Researcher: The target is the TnpV protein from Actinomycetes: MSPQTSNEVDPKMKYASMASRYWATYLPSRLETIPVPERRAFFEDLGQQVAEMVDYLAADNLRASSRPHDPPDLTRRRATMARMRAEEEALAELVYLPKERGTLSRETPTTLTSE

The starting minibinder is: MKISVRESMKLLKKFMQEGILTPEIALKLLKNRRKADKKGVVNAEALIAGLTPEEREAVESNPEIREFLARLDE

In silico complex, binder last:
Amino acid sequence: MSPQTSNEVDPKMKYASMASRYWATYLPSRLETIPVPERRAFFEDLGQQVAEMVDYLAADNLRASSRPHDPPDLTRRRATMARMRAEEEALAELVYLPKERGTLSRETPTTLTSE
Amino acid sequence: MKISVRESMKLLKKFMQEGILTPEIALKLLKNRRKADKKGVVNAEALIAGLTPEEREAVESNPEIREFLARLDE
Repeated sequence: MSPQTSNEVDPKMKYASMASRYWATYLPSRLETIPVPERRAFFEDLGQQVAEMVDYLAADNLRASSRPHDPPDLTRRRATMARMRAEEEALAELVYLPKERGTLSRETPTTLTSE
Repeated sequence: MKISVRESMKLLKKFMQEGILTPEIALKLLKNRRKADKKGVVNAEALIAGLTPEEREAVESNPEIREFLARLDE
């Protein structure tokens, strides 16, 4: 199966969207510190920084787990796992900041049709 | 021993959670930490490069942040 048969999501925009939704739901006082006209640029920059950190951490994770002479399919599986762990870590540290008081019961919207 | 990029990320998150850094400053420091790592020259001066005078004061006046920066100069 060719990896080119599926559309790749721009990682910057994916992370920007995830952060924007989470912050709007759970971090309203942090969001309020950002003037409305500046919010798009802020979240796009945050998304870019998450993407860069994922790339850094994925390479670091893979180096720690790789062995000389690994077969190609094992190397590919290790790279996939390294990236998954890196993404989880970067999002946890940079996007999913502790939820603010009074927001703990809220659910993130499943669609972003308004806005 | 110099503090790693991963450890820097975790400390900067902690500083954000404690309210001693804004997200904007913390992200600038973290980006500079990755850049310094790529260049192979990691020290406190490299991390604070490009901060405004007000941002530098916020960073340099706080003892926890100064300790973090000092670990980069090791």

Modeller: All structures and outcomes here are computed predictions, not measurements, and real binding may differ.

Researcher: What do V5L and R6H do in the binder's first helix?

Modeller: Together they are predicted to weaken binding greatly. The binder's Arg6 forms salt bridges with target Asp60 and Glu89, hydrogen-bonds to Asn61 and rests against Leu57. Histidine, shorter and mostly neutral, manages only the Leu57 contact and a hydrogen bond to Glu89. At binder position 5, leucine keeps valine's contact with target Met53 but loses Tyr56. Either mutation could contribute, and neither is kept.

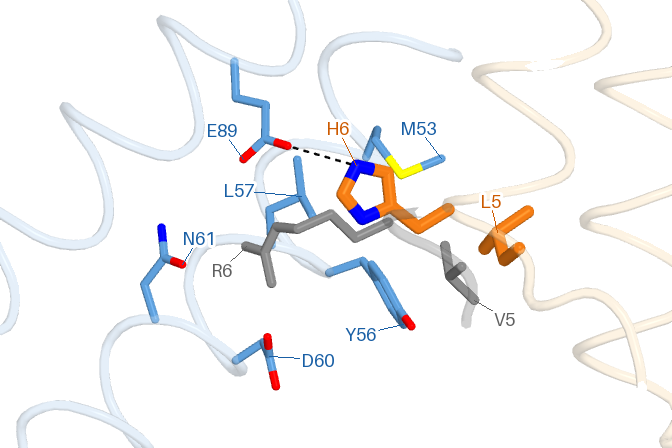
R6H and V5L are shown with old side chains in gray, new ones in orange, and target Met53, Tyr56, Leu57, Asp60, Asn61 and Glu89 in blue. Here and below, any dashes link polar atoms that lie close in one sampled model; the description keeps to bonds found in a majority of the models.

Researcher: How about Q17L in the first helix with L27E in the second?

Modeller: This variant is expected to be a much weaker binder. In the baseline, binder Gln17 touches target Pro98, and binder Leu27 lies against target Leu46 and Gln49. Placing a charge beside Leu46 is plausibly costly, but the variant has no reliable modelled placement, so its contacts are unknown.

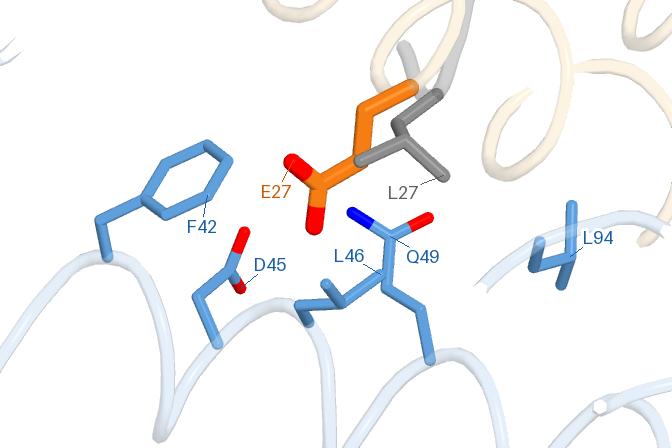
L27E is overlaid on the earlier design's pose, near target Phe42, Asp45, Leu46, Gln49 and Leu94.

Researcher: And R6V with M9V, both in the first helix?

Modeller: Predicted binding falls sharply. The binder's Met9 normally reaches across target Met53, Leu57, Glu89, Glu93 and Leu94. Short, branched valine probably can neither fill that space nor replace arginine's polar bonds, though the new pose is too uncertain to confirm this.

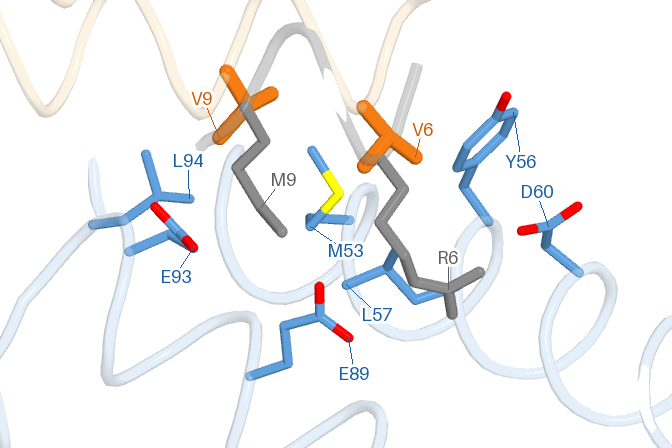
M9V and R6V are shown with target Met53, Tyr56, Leu57, Asp60, Glu89, Glu93 and Leu94.

Researcher: What does R6Y do alone?

Modeller: It is predicted to weaken binding greatly, and no dependable pose emerges. This isolates binder position 6 and suggests that bulk and a hydroxyl cannot replace a positive charge between target Asp60 and Glu89. The starting design remains the baseline.

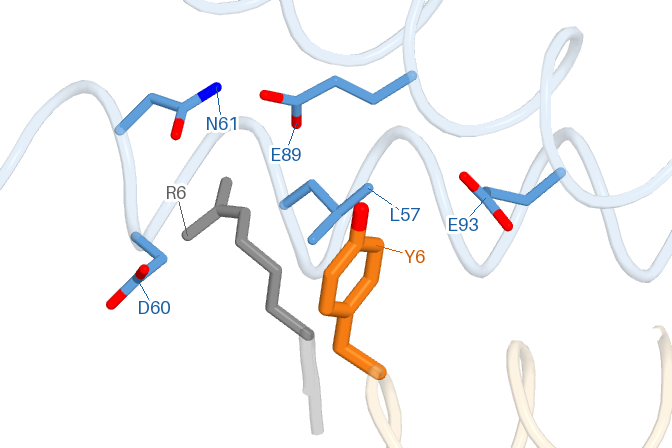
R6Y appears among target Leu57, Asp60, Asn61, Glu89 and Glu93.

Researcher: What about E24L and D37N in the second helix?

Modeller: The pair is predicted to strengthen binding, and this variant becomes the baseline. Binder Leu24 meets target Phe42 as the glutamate does, and a nonpolar side chain may suit that ring better. Binder Asn37 only grazes target Tyr56, giving up aspartate's hydrogen bond. Elsewhere, target Asp45 gains a salt bridge with binder Lys31 and a contact with binder Leu27, while binder Gln17 adds a backbone hydrogen bond to target Arg30. Removing two negative charges may also help against this acidic surface, but the mutations' shares cannot be separated.

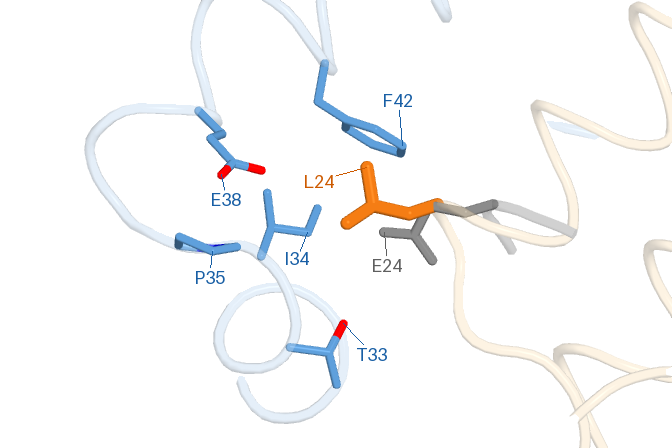
E24L is shown near target Thr33, Ile34, Pro35, Glu38 and Phe42.

Researcher: How does K10R in the first helix compare?

Modeller: Predicted binding is essentially unchanged, so the baseline keeps Lys10. Both side chains form a salt bridge with target Glu89 and lean on Glu93, so either positive group seems to serve.

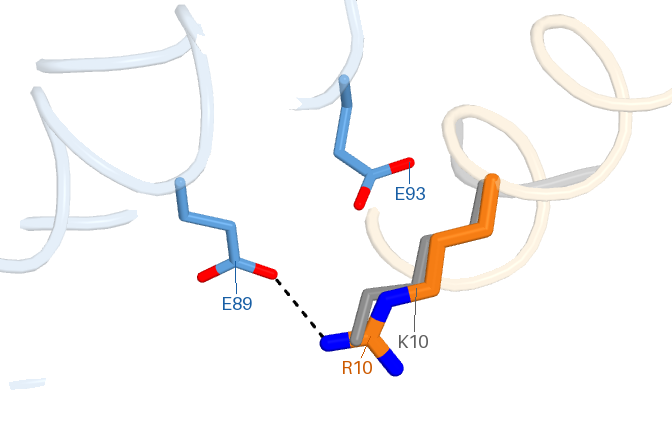
K10R is shown beside target Glu89 and Glu93.

Researcher: What happens with R6I and L24V, one in each helix?

Modeller: A far weaker binder is expected. Binder Ile6 touches target Tyr56 and Leu57 but makes none of arginine's polar bonds. Binder Val24 contacts target Ile34 in place of Phe42. The lost salt bridges are a likely cause, given R6Y, although the valine may add to the cost.

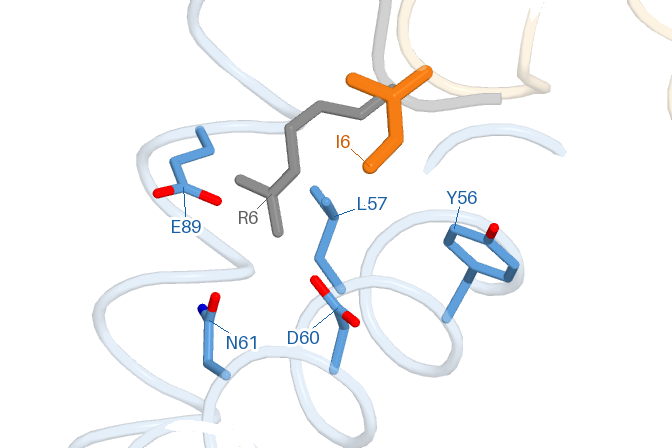
R6I appears with target Tyr56, Leu57, Asp60, Asn61 and Glu89.

Researcher: And R6K with L24Q at those same positions?

Modeller: They are predicted to weaken binding, so both are dropped. Binder Lys6 retains the target Leu57 contact and the Glu89 salt bridge but misses Asp60 and Asn61. Arginine's broad guanidinium group can probably join partners that a single amine cannot. Binder Gln24 still touches target Phe42, but its polarity may matter too.

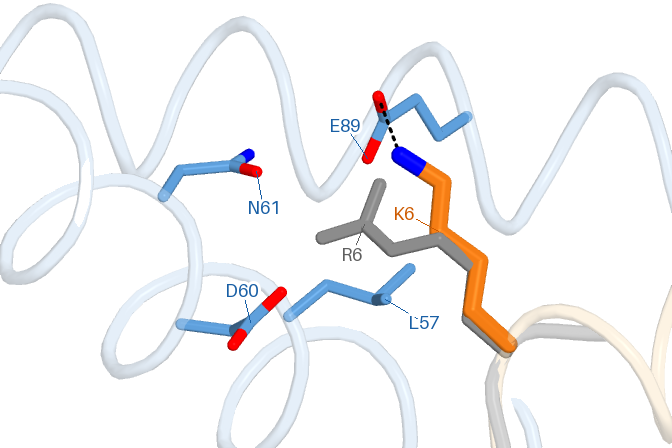
R6K is shown with target Leu57, Asp60, Asn61 and Glu89.

Researcher: What if K10R comes with M16Q, also in the first helix?

Modeller: This variant is expected to be a stronger binder, and both mutations enter the baseline. Binder Arg10 keeps lysine's contacts. Binder Gln16 preserves the backbone hydrogen bond to target Arg30 and now lies against that residue instead of Leu97. Binder Pro23 also reaches Arg30, although binder Lys13 loses its salt bridge to target Glu93. Since K10R alone is neutral, M16Q probably drives the gain, perhaps because an amide suits a charged neighbour better than methionine does.

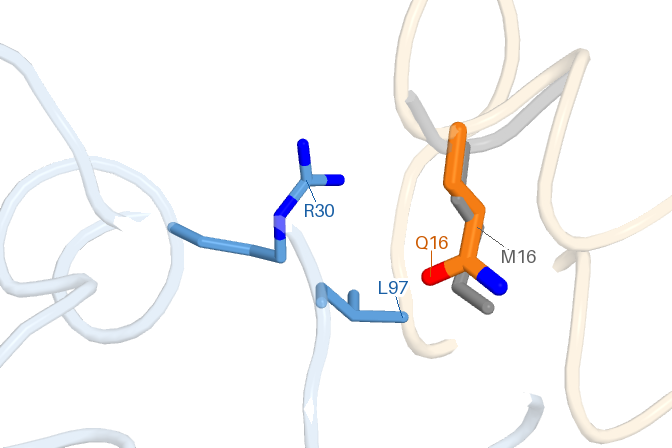
M16Q is shown with target Arg30 and Leu97.

Researcher: What does K31Q do in the second helix?

Modeller: It is predicted to weaken binding severely. Glutamine maintains the contact with target Gln49 but cannot form lysine's salt bridge to Asp45. No other contact changes, which points to that charge pair as important, and binder Lys31 stays.

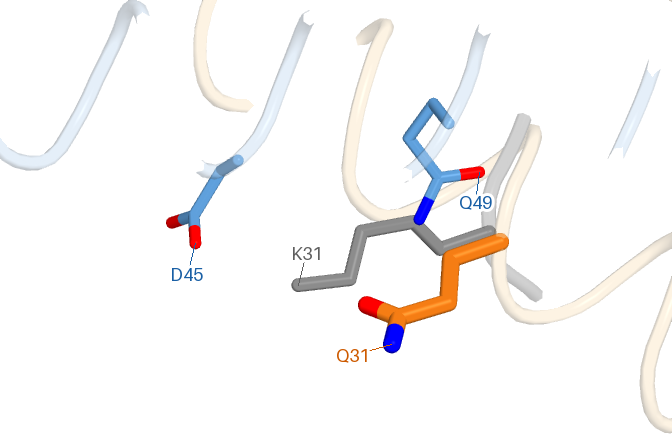
K31Q appears beside target Asp45 and Gln49.

Researcher: How does R6K fare alongside L27V?

Modeller: Expected binding is much weaker. The baseline's Leu27 nestles among target Phe42, Asp45, Leu46 and Gln49, and valine may be too short for that hollow. Losing the binder's Arg6 could also contribute, but the variant cannot be placed confidently enough to read its contacts.

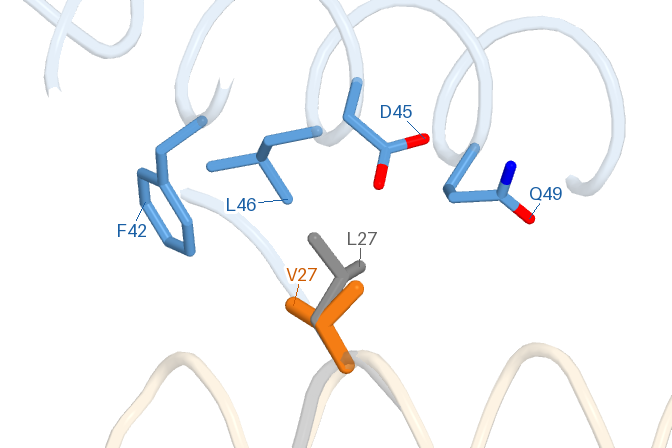
L27V is overlaid on the earlier design's pose, with target Phe42, Asp45, Leu46 and Gln49.

Researcher: And L27V with N37D, both in the second helix?

Modeller: This too is expected to be a far weaker binder. Of leucine's four target partners, binder Val27 keeps only Gln49. Binder Asp37 recovers its hydrogen bond and packing with target Tyr56, which evidently does not compensate. The shorter side chain is a plausible cause, though the restored negative charge may also count.

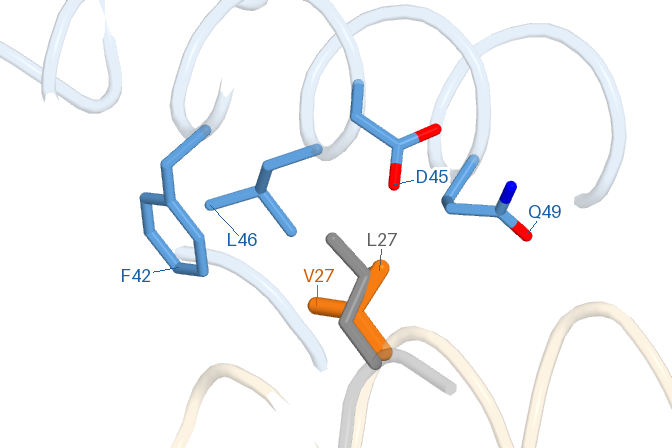
L27V is shown near target Phe42, Asp45, Leu46 and Gln49.

Researcher: What about R34L, also in the second helix?

Modeller: It is predicted to strengthen binding and joins the baseline. Binder Arg34 has a salt bridge with target Glu52, a hydrogen bond to Gln49 and a contact with Met53. Leucine gives up the polar bonds and sits against Gln49 and Met53, while binder Lys38 takes over the pairing with Glu52. The likely benefit is a nonpolar neighbour for Met53, with the acid still partnered.

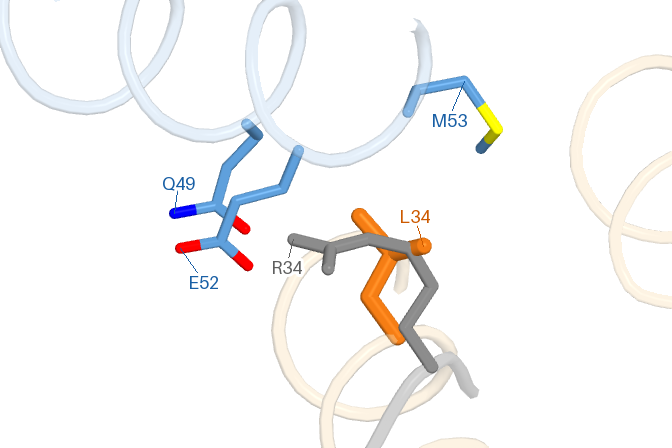
R34L appears with target Gln49, Glu52 and Met53.

Researcher: What follows from R10K with L27R?

Modeller: The pair is predicted to weaken binding greatly. The binder shifts, and its Arg27 leaves the hollow by target Phe42 for Leu57, Asp60, Asn61 and Glu89, the site binder Arg6 occupies in the baseline. Binder position 10 loses its Glu89 salt bridge and has no stable partner. Because lysine there is tolerated in earlier baselines, L27R is the likelier cause.

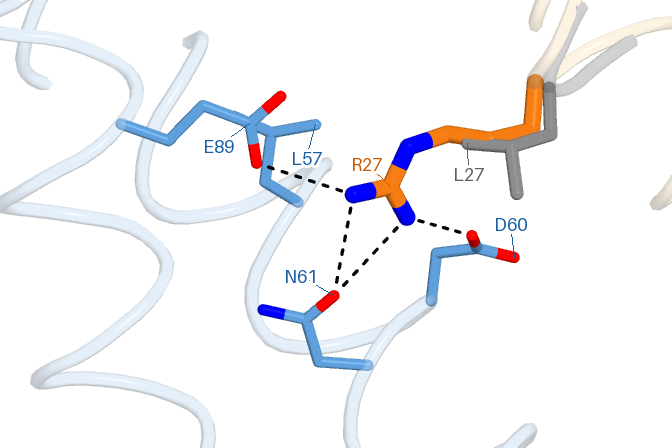
L27R is shown with the old binder laid onto the new pose, near target Leu57, Asp60, Asn61 and Glu89.

Researcher: And L27R with L21E, in the loop between the helices?

Modeller: Predicted binding again drops steeply. Here binder Arg27 retains leucine's four target neighbours and adds a salt bridge to Asp45. Binder Glu21 makes no lasting contact, whereas Leu21 has a backbone hydrogen bond to target Arg30. The binder's Gln16 and Pro23 also stop resting against Arg30. A disturbed loop or a partly buried charge could outweigh the new bridge.

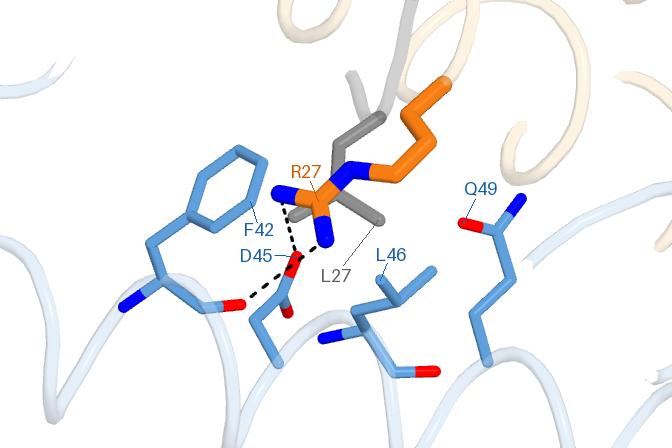
L27R is shown among target Phe42, Asp45, Leu46 and Gln49.

Researcher: What does L24I do, early in the second helix?

Modeller: Binding is expected to stay about the same, so the baseline keeps Leu24. Leucine now only brushes target Phe42, and isoleucine makes fuller contact, but binder Leu21 loses its backbone hydrogen bond to target Arg30. The two effects may cancel.

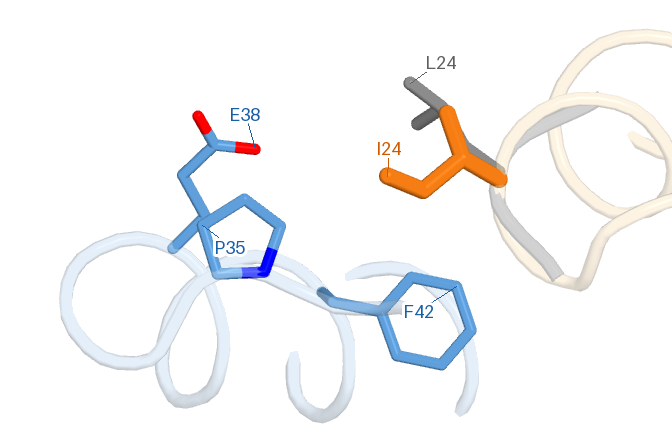
L24I appears beside target Pro35, Glu38 and Phe42.

Researcher: Which design is best overall?

Modeller: The variant carrying K10R, M16Q, E24L, R34L and D37N, which is expected to be a much stronger binder than the start and has a confidently predicted interface: MKISVRESMRLLKKFQQEGILTPLIALKLLKNRLKANKKGVVNAEALIAGLTPEEREAVESNPEIREFLARLDE

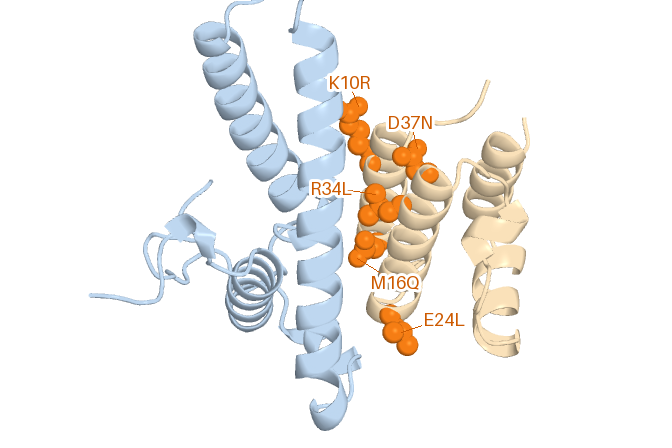
The final complex shows the target in pale blue and the binder in pale orange, with side chains that differ from the start as orange spheres.

Researcher: What does this target want from a binder?

Modeller: The predictions favor nonpolar packing flanked by positive charges that meet the target's acids. On the binder's first helix, they favor Arg6 for target Asp60, Asn61 and Glu89, and either lysine or arginine at position 10. Binder Met9 spans the patch around target Met53, Leu57 and Leu94, though no variant isolates its role. Near target Arg30, they favor a polar Gln16 on the binder and an undisturbed loop at its Leu21.

On the second helix, they favor leucine or isoleucine at 24 near target Phe42, leucine at 27 against Leu46, and leucine at 34 against Met53. Binder Lys31 and Lys38 supply the charges for target Asp45 and Glu52. The predictions argue against replacing the binder's Arg6 or neutralizing its Lys31 and, judging from paired mutations, against shortening or charging its Leu27.